A nanobody against a LysR family regulator, mutation by mutation

A histidine at the end of a helix, just before a pair of glycines, marks this site on a LysR family transcriptional regulator from Gammaproteobacteria. The binder is a nanobody, a single antibody domain with three binding loops, CDR1 to CDR3. Every structure and binding outcome here is a computer prediction, and none is measured in an experiment.

Target sequence: MKTDLNDLYYFVKVVQHGGFASASREIDIPKSKLSRRILLLEERLGVRLINRNTRQFDVTELGREYYHQCQNMILGAEAAQQVIERNQAEPCGAV

Starting nanobody: QVQLQESGGGLVQAGGSLRLSCAASGNISSNYPMGWYRQAPGKEREFVAAIFGNGGTSYADSVKGRFTISRDNAKNTVYLQMNSLKPEDTAVYYCASDFGKYWGQGTQVTVSS

In silico complex, binder last:
């Protein structure tokens, strides 16, 4: 995997919350870091995911498709973690 | 699971207005992007508008300045105000959660000249 999966998580949150400032507050990651990591992601991919030519936050058509796939990947990672946590499930009742 | 139900479609003369509604039910969060897509006969489904968790909006170029998306989080409802309608806006309009994770069944909008 050539892409840092944390960058996909950052991208999902930025899109979900409609901007870098909103995402920064939600996930407690500095706005400047989110912006830099997503810019580097776009440069590595050779595409624009977020439209920076407007005053308002906007997502490109490819960015909307990429978001959808990134969210499925993140949900898959969470499901894998749930398998481990379920195997360590709390005992039933107070003993 | 999320269920989406559109309403407000119909027949309207060119230059007229319609307001579409999309009621969401199930495990829906105000943080998920909500939006509208449309599909005209013989064409691919295309993006129309979206509203993000922070209330920010995005529009396709073909509808900017004419359509306005809004959300009422208390009612879990998203609206599409469509003004200055053109025959080219004739399509089935679909409500979508999370850029197409969940879809409504669609509502027909027909704009006559």
């Amino acid at each position: 995997m050539k892409t840092d999966l944390n960058d996909l998580y950052y991208f999902v949150k930025v899109v979900q919350h409609g901007g870098f400032a909103s995402a920064s507050r939600e996930i407690d990651i500095p706005k400047s870091k989110l912006s830099r990591r997503i810019l580097l992601l776009e440069e590595r991919l050779g595409v624009r995911l977020i439209n920076r030519n407007t005053r308002q936050f906007d997502v490109t058509e490819l960015g909307r498709e990429y978001y959808h796939q990134c969210q499925n990947m993140i949900l898959g990672a969470e499901a894998a973690q749930q398998v481990i946590e379920r195997n360590q499930a709390e005992p039933c009742g107070a003993v | 699971q999320v269920q989406l139900q559109e309403s407000g479609g119909g027949l309207v003369q060119a230059g007229g207005s319609l307001r579409l509604s999309c009621a969401a039910s199930g495990n829906i969060s105000s943080n998920y992007p909500m939006g509208w897509y449309r599909q005209a006969p013989g064409k691919e489904r295309e993006f129309v508008a979206a509203i993000f968790g922070n209330g920010g909006t995005s529009y396709a170029d073909s509808v900017k300045g004419r359509f306005t998306i809004s959300r009422d989080n208390a009612k879990n409802t998203v609206y599409l105000q469509m003004n200055s309608l053109k025959p080219e806006d004739t399509a089935v309009y679909y409500c979508a959660s999370d850029f197409g994770k969940y879809w409504g069944q669609g509502t027909q909008v027909t704009v006559s000249s």

Numbering is sequential along each chain, not by an antibody scheme. The site includes the target's Val15, Gln16 and His17 on one helix, Arg64, Tyr67, His68 and Gln71 on another, and Gly18 and Gln56 to Val59 nearby. All mutations are in the binder, and each variant is compared with the parent, the best design so far.

1. T57L and G100L replace a CDR2 threonine that grazes the target's Gln56 and Phe57, and a CDR3 glycine that grazes its His68. Is this variant better, worse or the same as the parent? Prediction: Far worse. No reliable bound structure emerges. Leucine may crowd either spot, or CDR3 may need the flexibility of glycine.

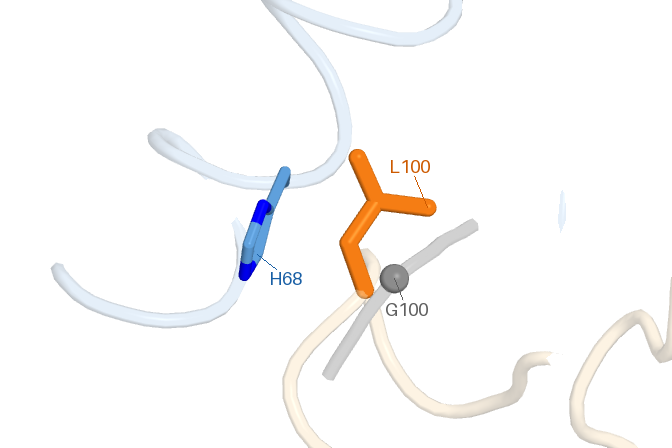
G100L near target His68, overlaid on the parent's pose, with the old side chain gray, the new one orange and target residues blue. These views use one predicted model apiece and draw its polar contacts as dashes; only those that persist from model to model count as bonds in the text.

2. P33I changes a CDR1 proline resting on the target's Gln16. N54S shortens a CDR2 asparagine that hydrogen-bonds to the target's Ser22 and the backbone of His17 and Gly18. Is the variant at least as good as the parent? Prediction: Yes, it roughly matches it, and the parent stays. Ile33 also reaches the target's Val15 and Tyr67, while Ser54 holds only His17. Added packing may offset lost hydrogen bonds.

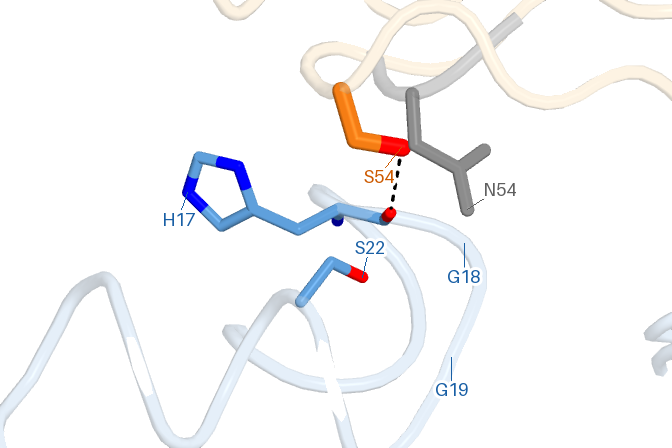
N54S beside target His17, Gly18 and Ser22.

3. N54Q lengthens that same asparagine, and D98F replaces a CDR3 aspartate hydrogen-bonded to the target's Tyr67 and Gln71. Would they disrupt binding? Prediction: Yes, severely. The binder cannot be placed with confidence. Phenylalanine cannot make the aspartate's side-chain bonds, and glutamine may overshoot its partners.

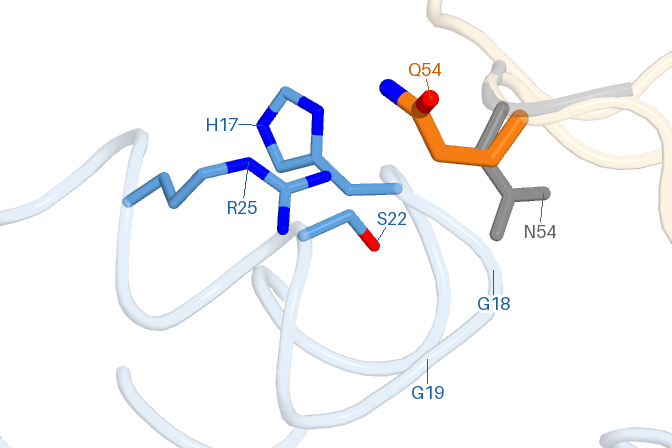
N54Q with target His17, Gly18 and Ser22.

4. Y32F alters a CDR1 tyrosine lying against the target's Gln16, and F52L a CDR2 ring nestled among its Val15, Gly18, Phe57 and Val59. T57F and G100A enlarge two peripheral residues. How does the variant compare? Prediction: Much worse, with no trustworthy complex. Leucine may cover the hydrophobic patch less well than a flat ring, though any of the four could be responsible.

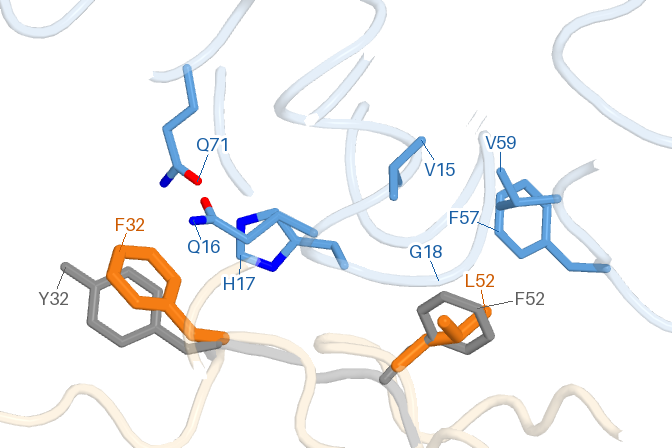
F52L and Y32F overlaid on the parent's pose, near target Val15, Gln16 and Phe57.

5. N31D and G53Q change residues that touch the target's His17 and bond to its Gln16 backbone, respectively. D98T replaces the aspartate at the target's Tyr67, and F99H a CDR3 ring against its Val15, Arg64 and Tyr67. Does the variant keep up with the parent? Prediction: No, it falls short. Its placement is uncertain. A more polar ring may suit this largely hydrophobic spot poorly, but the mutations cannot be separated.

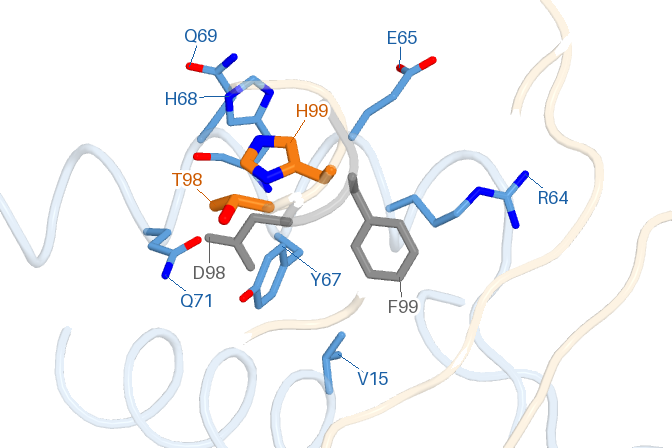
F99H and D98T overlaid on the parent's pose, near target Arg64, Tyr67 and Gln71.

6. P33I returns at the target's Gln16, and F52Y adds a hydroxyl to the ring by its Phe57. G53V replaces the glycine bonded to Gln16, and S58T a serine hydrogen-bonded to the target's Asp58. Would these weaken binding? Prediction: No, they enhance it, and this variant becomes the parent. Ile33 adds the target's Val15 and Tyr67, while Tyr52 and Thr58 keep their predecessors' partners. Val53 retains the backbone bond and now leans on the target's Gln16 and His17, plausibly a useful gain where glycine offers no side chain.

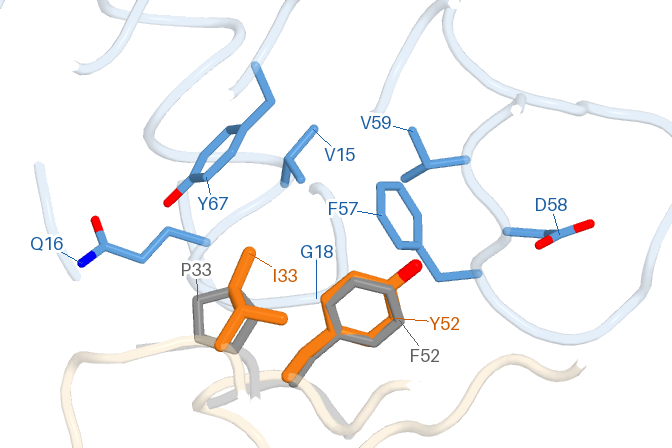
F52Y and P33I among target Val15, Gln16, Phe57 and Tyr67.

7. I33V trims the isoleucine and F99Q replaces the CDR3 ring, both of which touch the target's Val15 and Tyr67. Better, worse or the same? Prediction: Far worse. No convincing pose is found. Since the smaller proline also works at 33, losing the ring is the likelier cause.

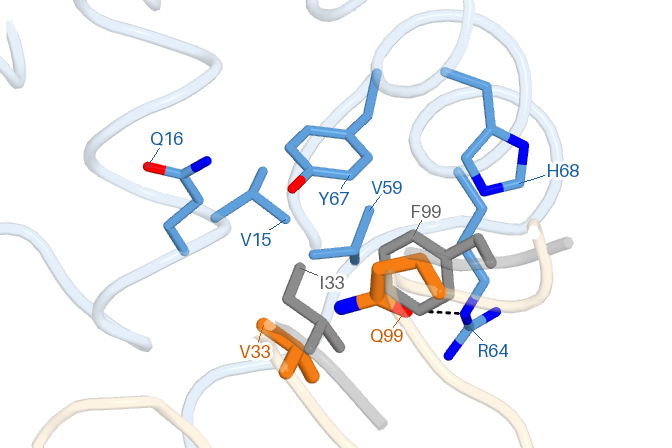
F99Q and I33V near target Val15, Arg64 and Tyr67.

8. Y52W enlarges the ring by the target's Phe57, and V53I extends the valine on its Gln16 and His17. Does the variant reach the parent's level? Prediction: Yes, about level, so the parent is kept. Trp52 hydrogen-bonds to the target's Val15 backbone and touches His17, Gly18, Phe57 and Val59, but Ile53 makes no lasting contact. There seems to be room for a bigger ring, with gains and losses perhaps cancelling.

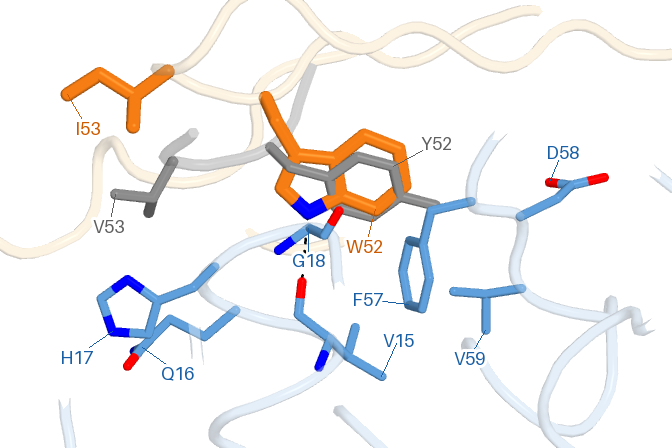
Y52W and V53I beside target Val15, Gln16, His17 and Phe57.

9. N54Q again lengthens the asparagine at the target's His17, Gly18 and Ser22, while T58H replaces the threonine bonded to its Asp58. Would binding suffer? Prediction: Yes, it weakens, and the pose is uncertain. Both variants with Gln54 lose ground, suggesting that a short side chain fits better, though neither tests it alone.

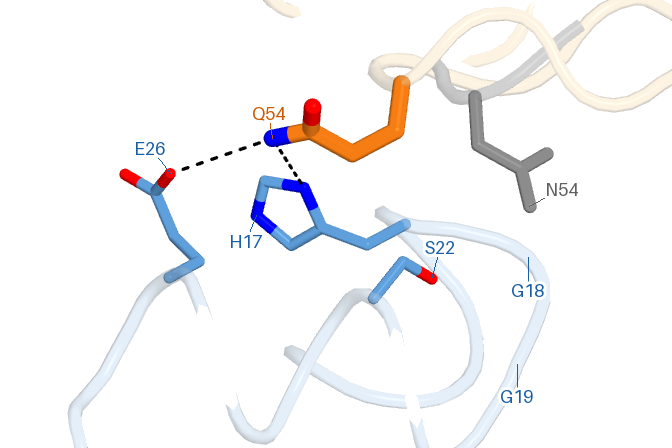
N54Q near target His17, Gly18 and Ser22.

10. I33F puts a ring where isoleucine meets the target's Val15, Gln16 and Tyr67. T57R puts a long, charged chain where threonine skims its Gln56 and Phe57. Where does this variant stand? Prediction: Far below the parent, without a dependable docked structure. Either residue may be too bulky.

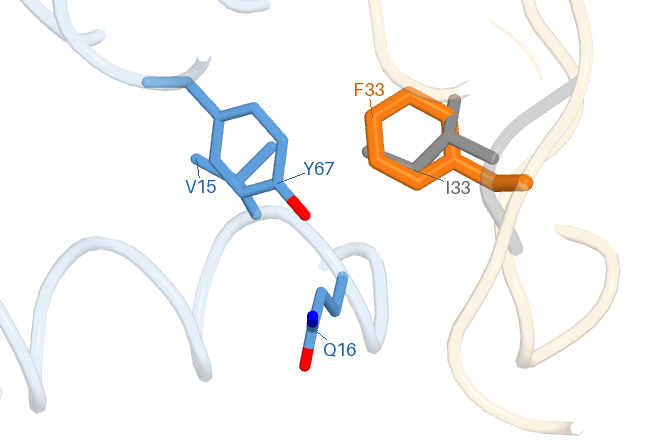
I33F facing target Val15, Gln16 and Tyr67.

11. D98G removes the side chain that touches the target's Tyr67 and bonds to Gln71, and F99M swaps the neighboring ring, on its Val15, Arg64 and Tyr67, for a flexible chain. Is the variant as good as the parent? Prediction: No, it falls far short. The model settles on no clear pose. Methionine is hydrophobic, but may not make up for both a flat ring and a polar anchor.

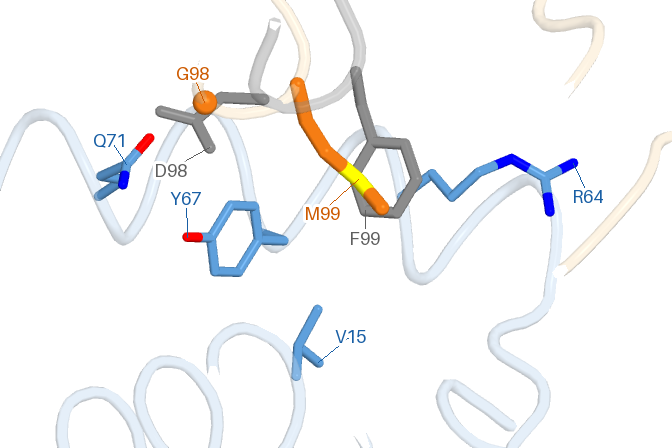
F99M and D98G by target Val15, Arg64, Tyr67 and Gln71.

12. Y52D and F99L replace the two rings flanking the target's Val15. V53T makes the valine on its Gln16 more polar, and T57E adds charge near its Gln56. Would they disturb binding? Prediction: Yes, badly. No credible complex forms. An aspartate against a hydrophobic patch is probably costly, although it is only one suspect.

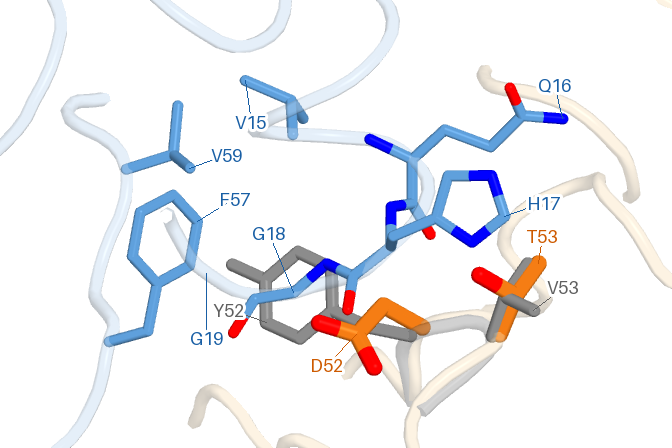
Y52D and V53T overlaid on the parent's pose, near target Val15, Gln16 and Phe57.

13. T57V removes a hydroxyl at the fringe of the target's Gln56 and Phe57, and T58Y replaces the threonine bonded to its Asp58. Is this better, worse or unchanged? Prediction: Much worse, with the binding position unresolved. Valine resembles threonine in shape, so the bulky tyrosine looks more suspect, yet every variant altering binder position 57 has also fared poorly.

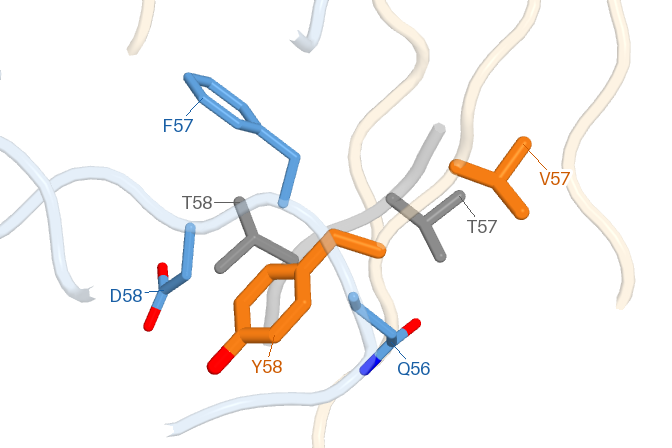
T58Y and T57V beside target Gln56, Phe57 and Asp58.

14. I33P and Y52F restore the starting residues at two positions touching the target's Val15. G100A and K101H change CDR3 residues that only brush its His68 and, for the lysine, Gln71 and Leu75. Does the variant meet the parent's standard? Prediction: No, it misses by a wide margin. No reliable pose appears, and the old contacts offer little explanation.

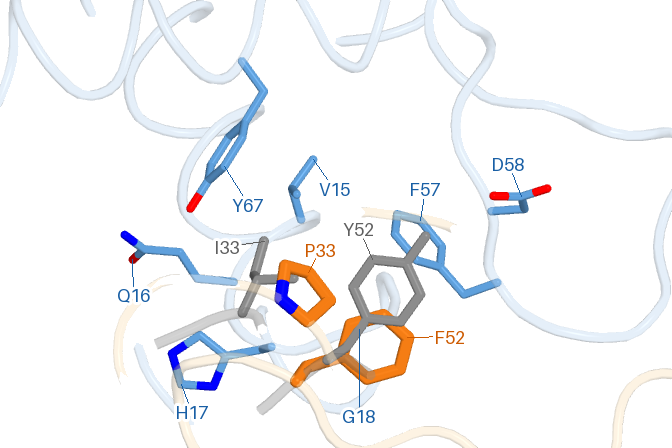
Y52F and I33P near target Val15, Gln16 and Phe57.

15. I33P and Y52F now come alone, replacing the isoleucine on the target's Val15, Gln16 and Tyr67 and the tyrosine by its Phe57. Would they disrupt binding? Prediction: No, they improve it, giving a new parent. Pro33 touches only Gln16 and Phe52 keeps the same partners, while the binder's Asp98 regains a bond to the target's Tyr67. The previous loss therefore points to G100A, K101H or both, perhaps through loop shape. This design differs from the start only by G53V and S58T, so that pair earns the predicted gain.

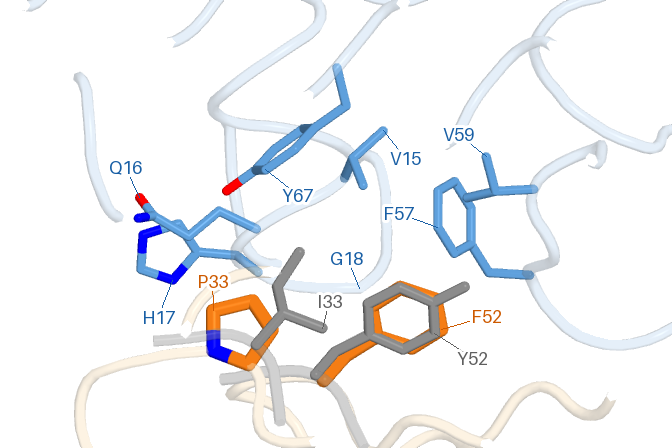
Y52F and I33P with target Val15, Gln16, Phe57 and Tyr67.

16. N54S shortens the asparagine bonded to the target's His17, Gly18 and Ser22, and G56N gives a side chain to a CDR2 glycine with no stable contact. How does the variant measure up? Prediction: Better, and it becomes the parent. Ser54 bonds to the target's His17 backbone, and Asn56 takes over at Gly18. The pose shifts, with the binder's Phe52 leaving the target's Val15 and Val59 for Gln16 and His17, and framework Phe47 leaving Arg64. Sharing the backbone bonds between two residues may seat the loop better.

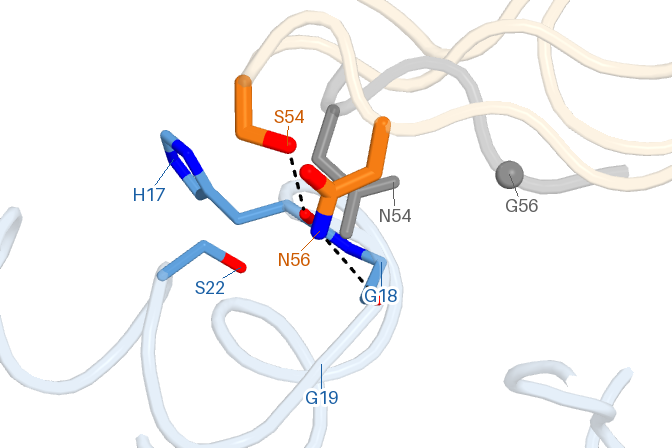
N54S and G56N beside target His17, Gly18 and Ser22.

17. Y32P changes a tyrosine now only grazing the target's Gln16 and Gln71, and F52L the ring on its Gln16 to Gly18 and Phe57. Y59F alters a CDR2 residue whose backbone bonds to the target's Gln56, and D98N neutralizes the aspartate at its Tyr67 and Gln71. Does the variant hold the parent's level? Prediction: No, it is far weaker, with no confident placement. Losing the ring or the charge could explain this, as could proline distorting CDR1.

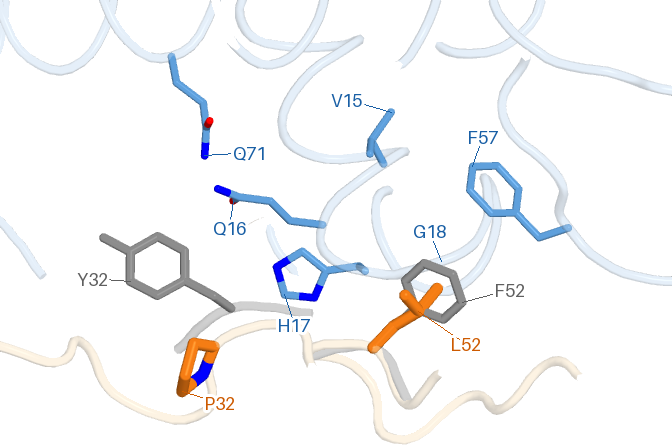
F52L and Y32P overlaid on the parent's pose, near target Gln16, His17 and Phe57.

18. N56L replaces the asparagine bonded to the target's Gly18, and Y59K the tyrosine bonded to its Gln56. Would binding be disrupted? Prediction: No, it looks about the same, and the parent remains. Leu56 only skims the target, while Lys59 keeps the bond, which runs through its backbone. The Asn56 hydrogen bond thus seems dispensable, unless lysine compensates.

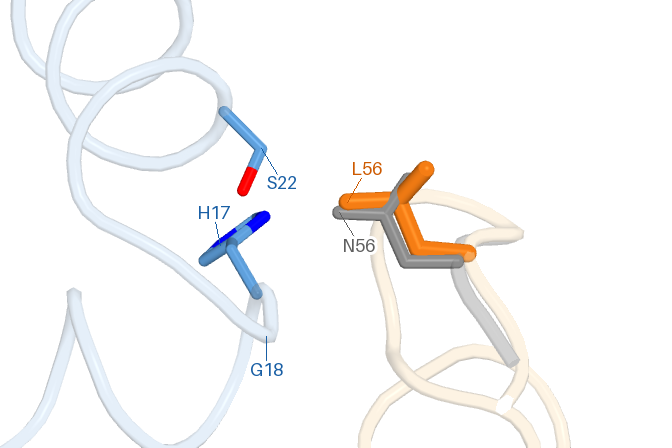
N56L near target His17, Gly18 and Ser22.

19. Y32S shrinks the tyrosine near the target's Gln16, S54T adds a methyl at its His17, Y59F drops a hydroxyl from the residue bonded to its Gln56, and F99D replaces the ring on its Val15, Arg64 and Tyr67. Better, worse or the same? Prediction: Far worse, with no dependable complex. Despite the target's nearby arginine, aspartate probably cannot replace the ring's packing, though the other mutations may contribute.

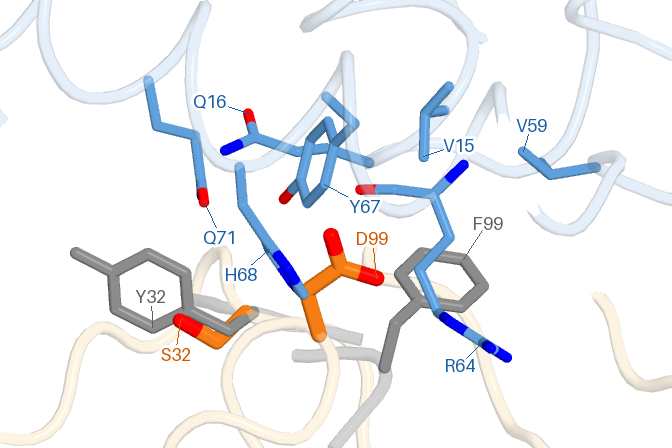
F99D and Y32S overlaid on the parent's pose, near target Val15, Gln16, Arg64 and Tyr67.

The best design overall is variant 16, which carries G53V, N54S, G56N and S58T. It is predicted to bind far better than the start, with a confidently modelled interface.

Final nanobody: QVQLQESGGGLVQAGGSLRLSCAASGNISSNYPMGWYRQAPGKEREFVAAIFVSGNTTYADSVKGRFTISRDNAKNTVYLQMNSLKPEDTAVYYCASDFGKYWGQGTQVTVSS

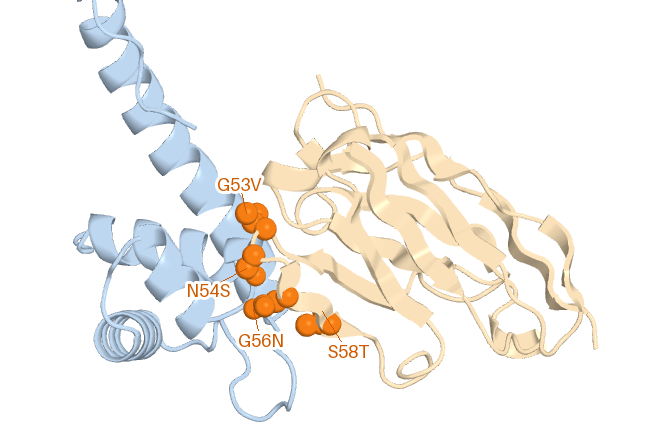
The final complex, with the target pale blue, the binder pale orange and side chains that differ from the start as orange spheres.

The predictions favor a CDR2 that hugs the target's Gln16, His17 and Gly18. That means an aromatic ring at binder position 52, valine at 53 for packing, and short polar residues at 54 and 56 to bond with the target's backbone. Nearby, they favor a compact Pro33 on the target's Gln16 and a small Thr58 by its Gln56, while binder position 59 accepts tyrosine or lysine. In CDR3, they favor Asp98 bonding to the target's Tyr67 and Gln71, and Phe99 lying against its Val15, Arg64 and Tyr67.

The changes to avoid, all tested only in combination, are removing either ring, replacing Asp98, placing glutamine at 54 and putting bulky residues at 58. The predictions also favor leaving the binder's Thr57, Gly100 and Lys101 alone, however little they touch the target.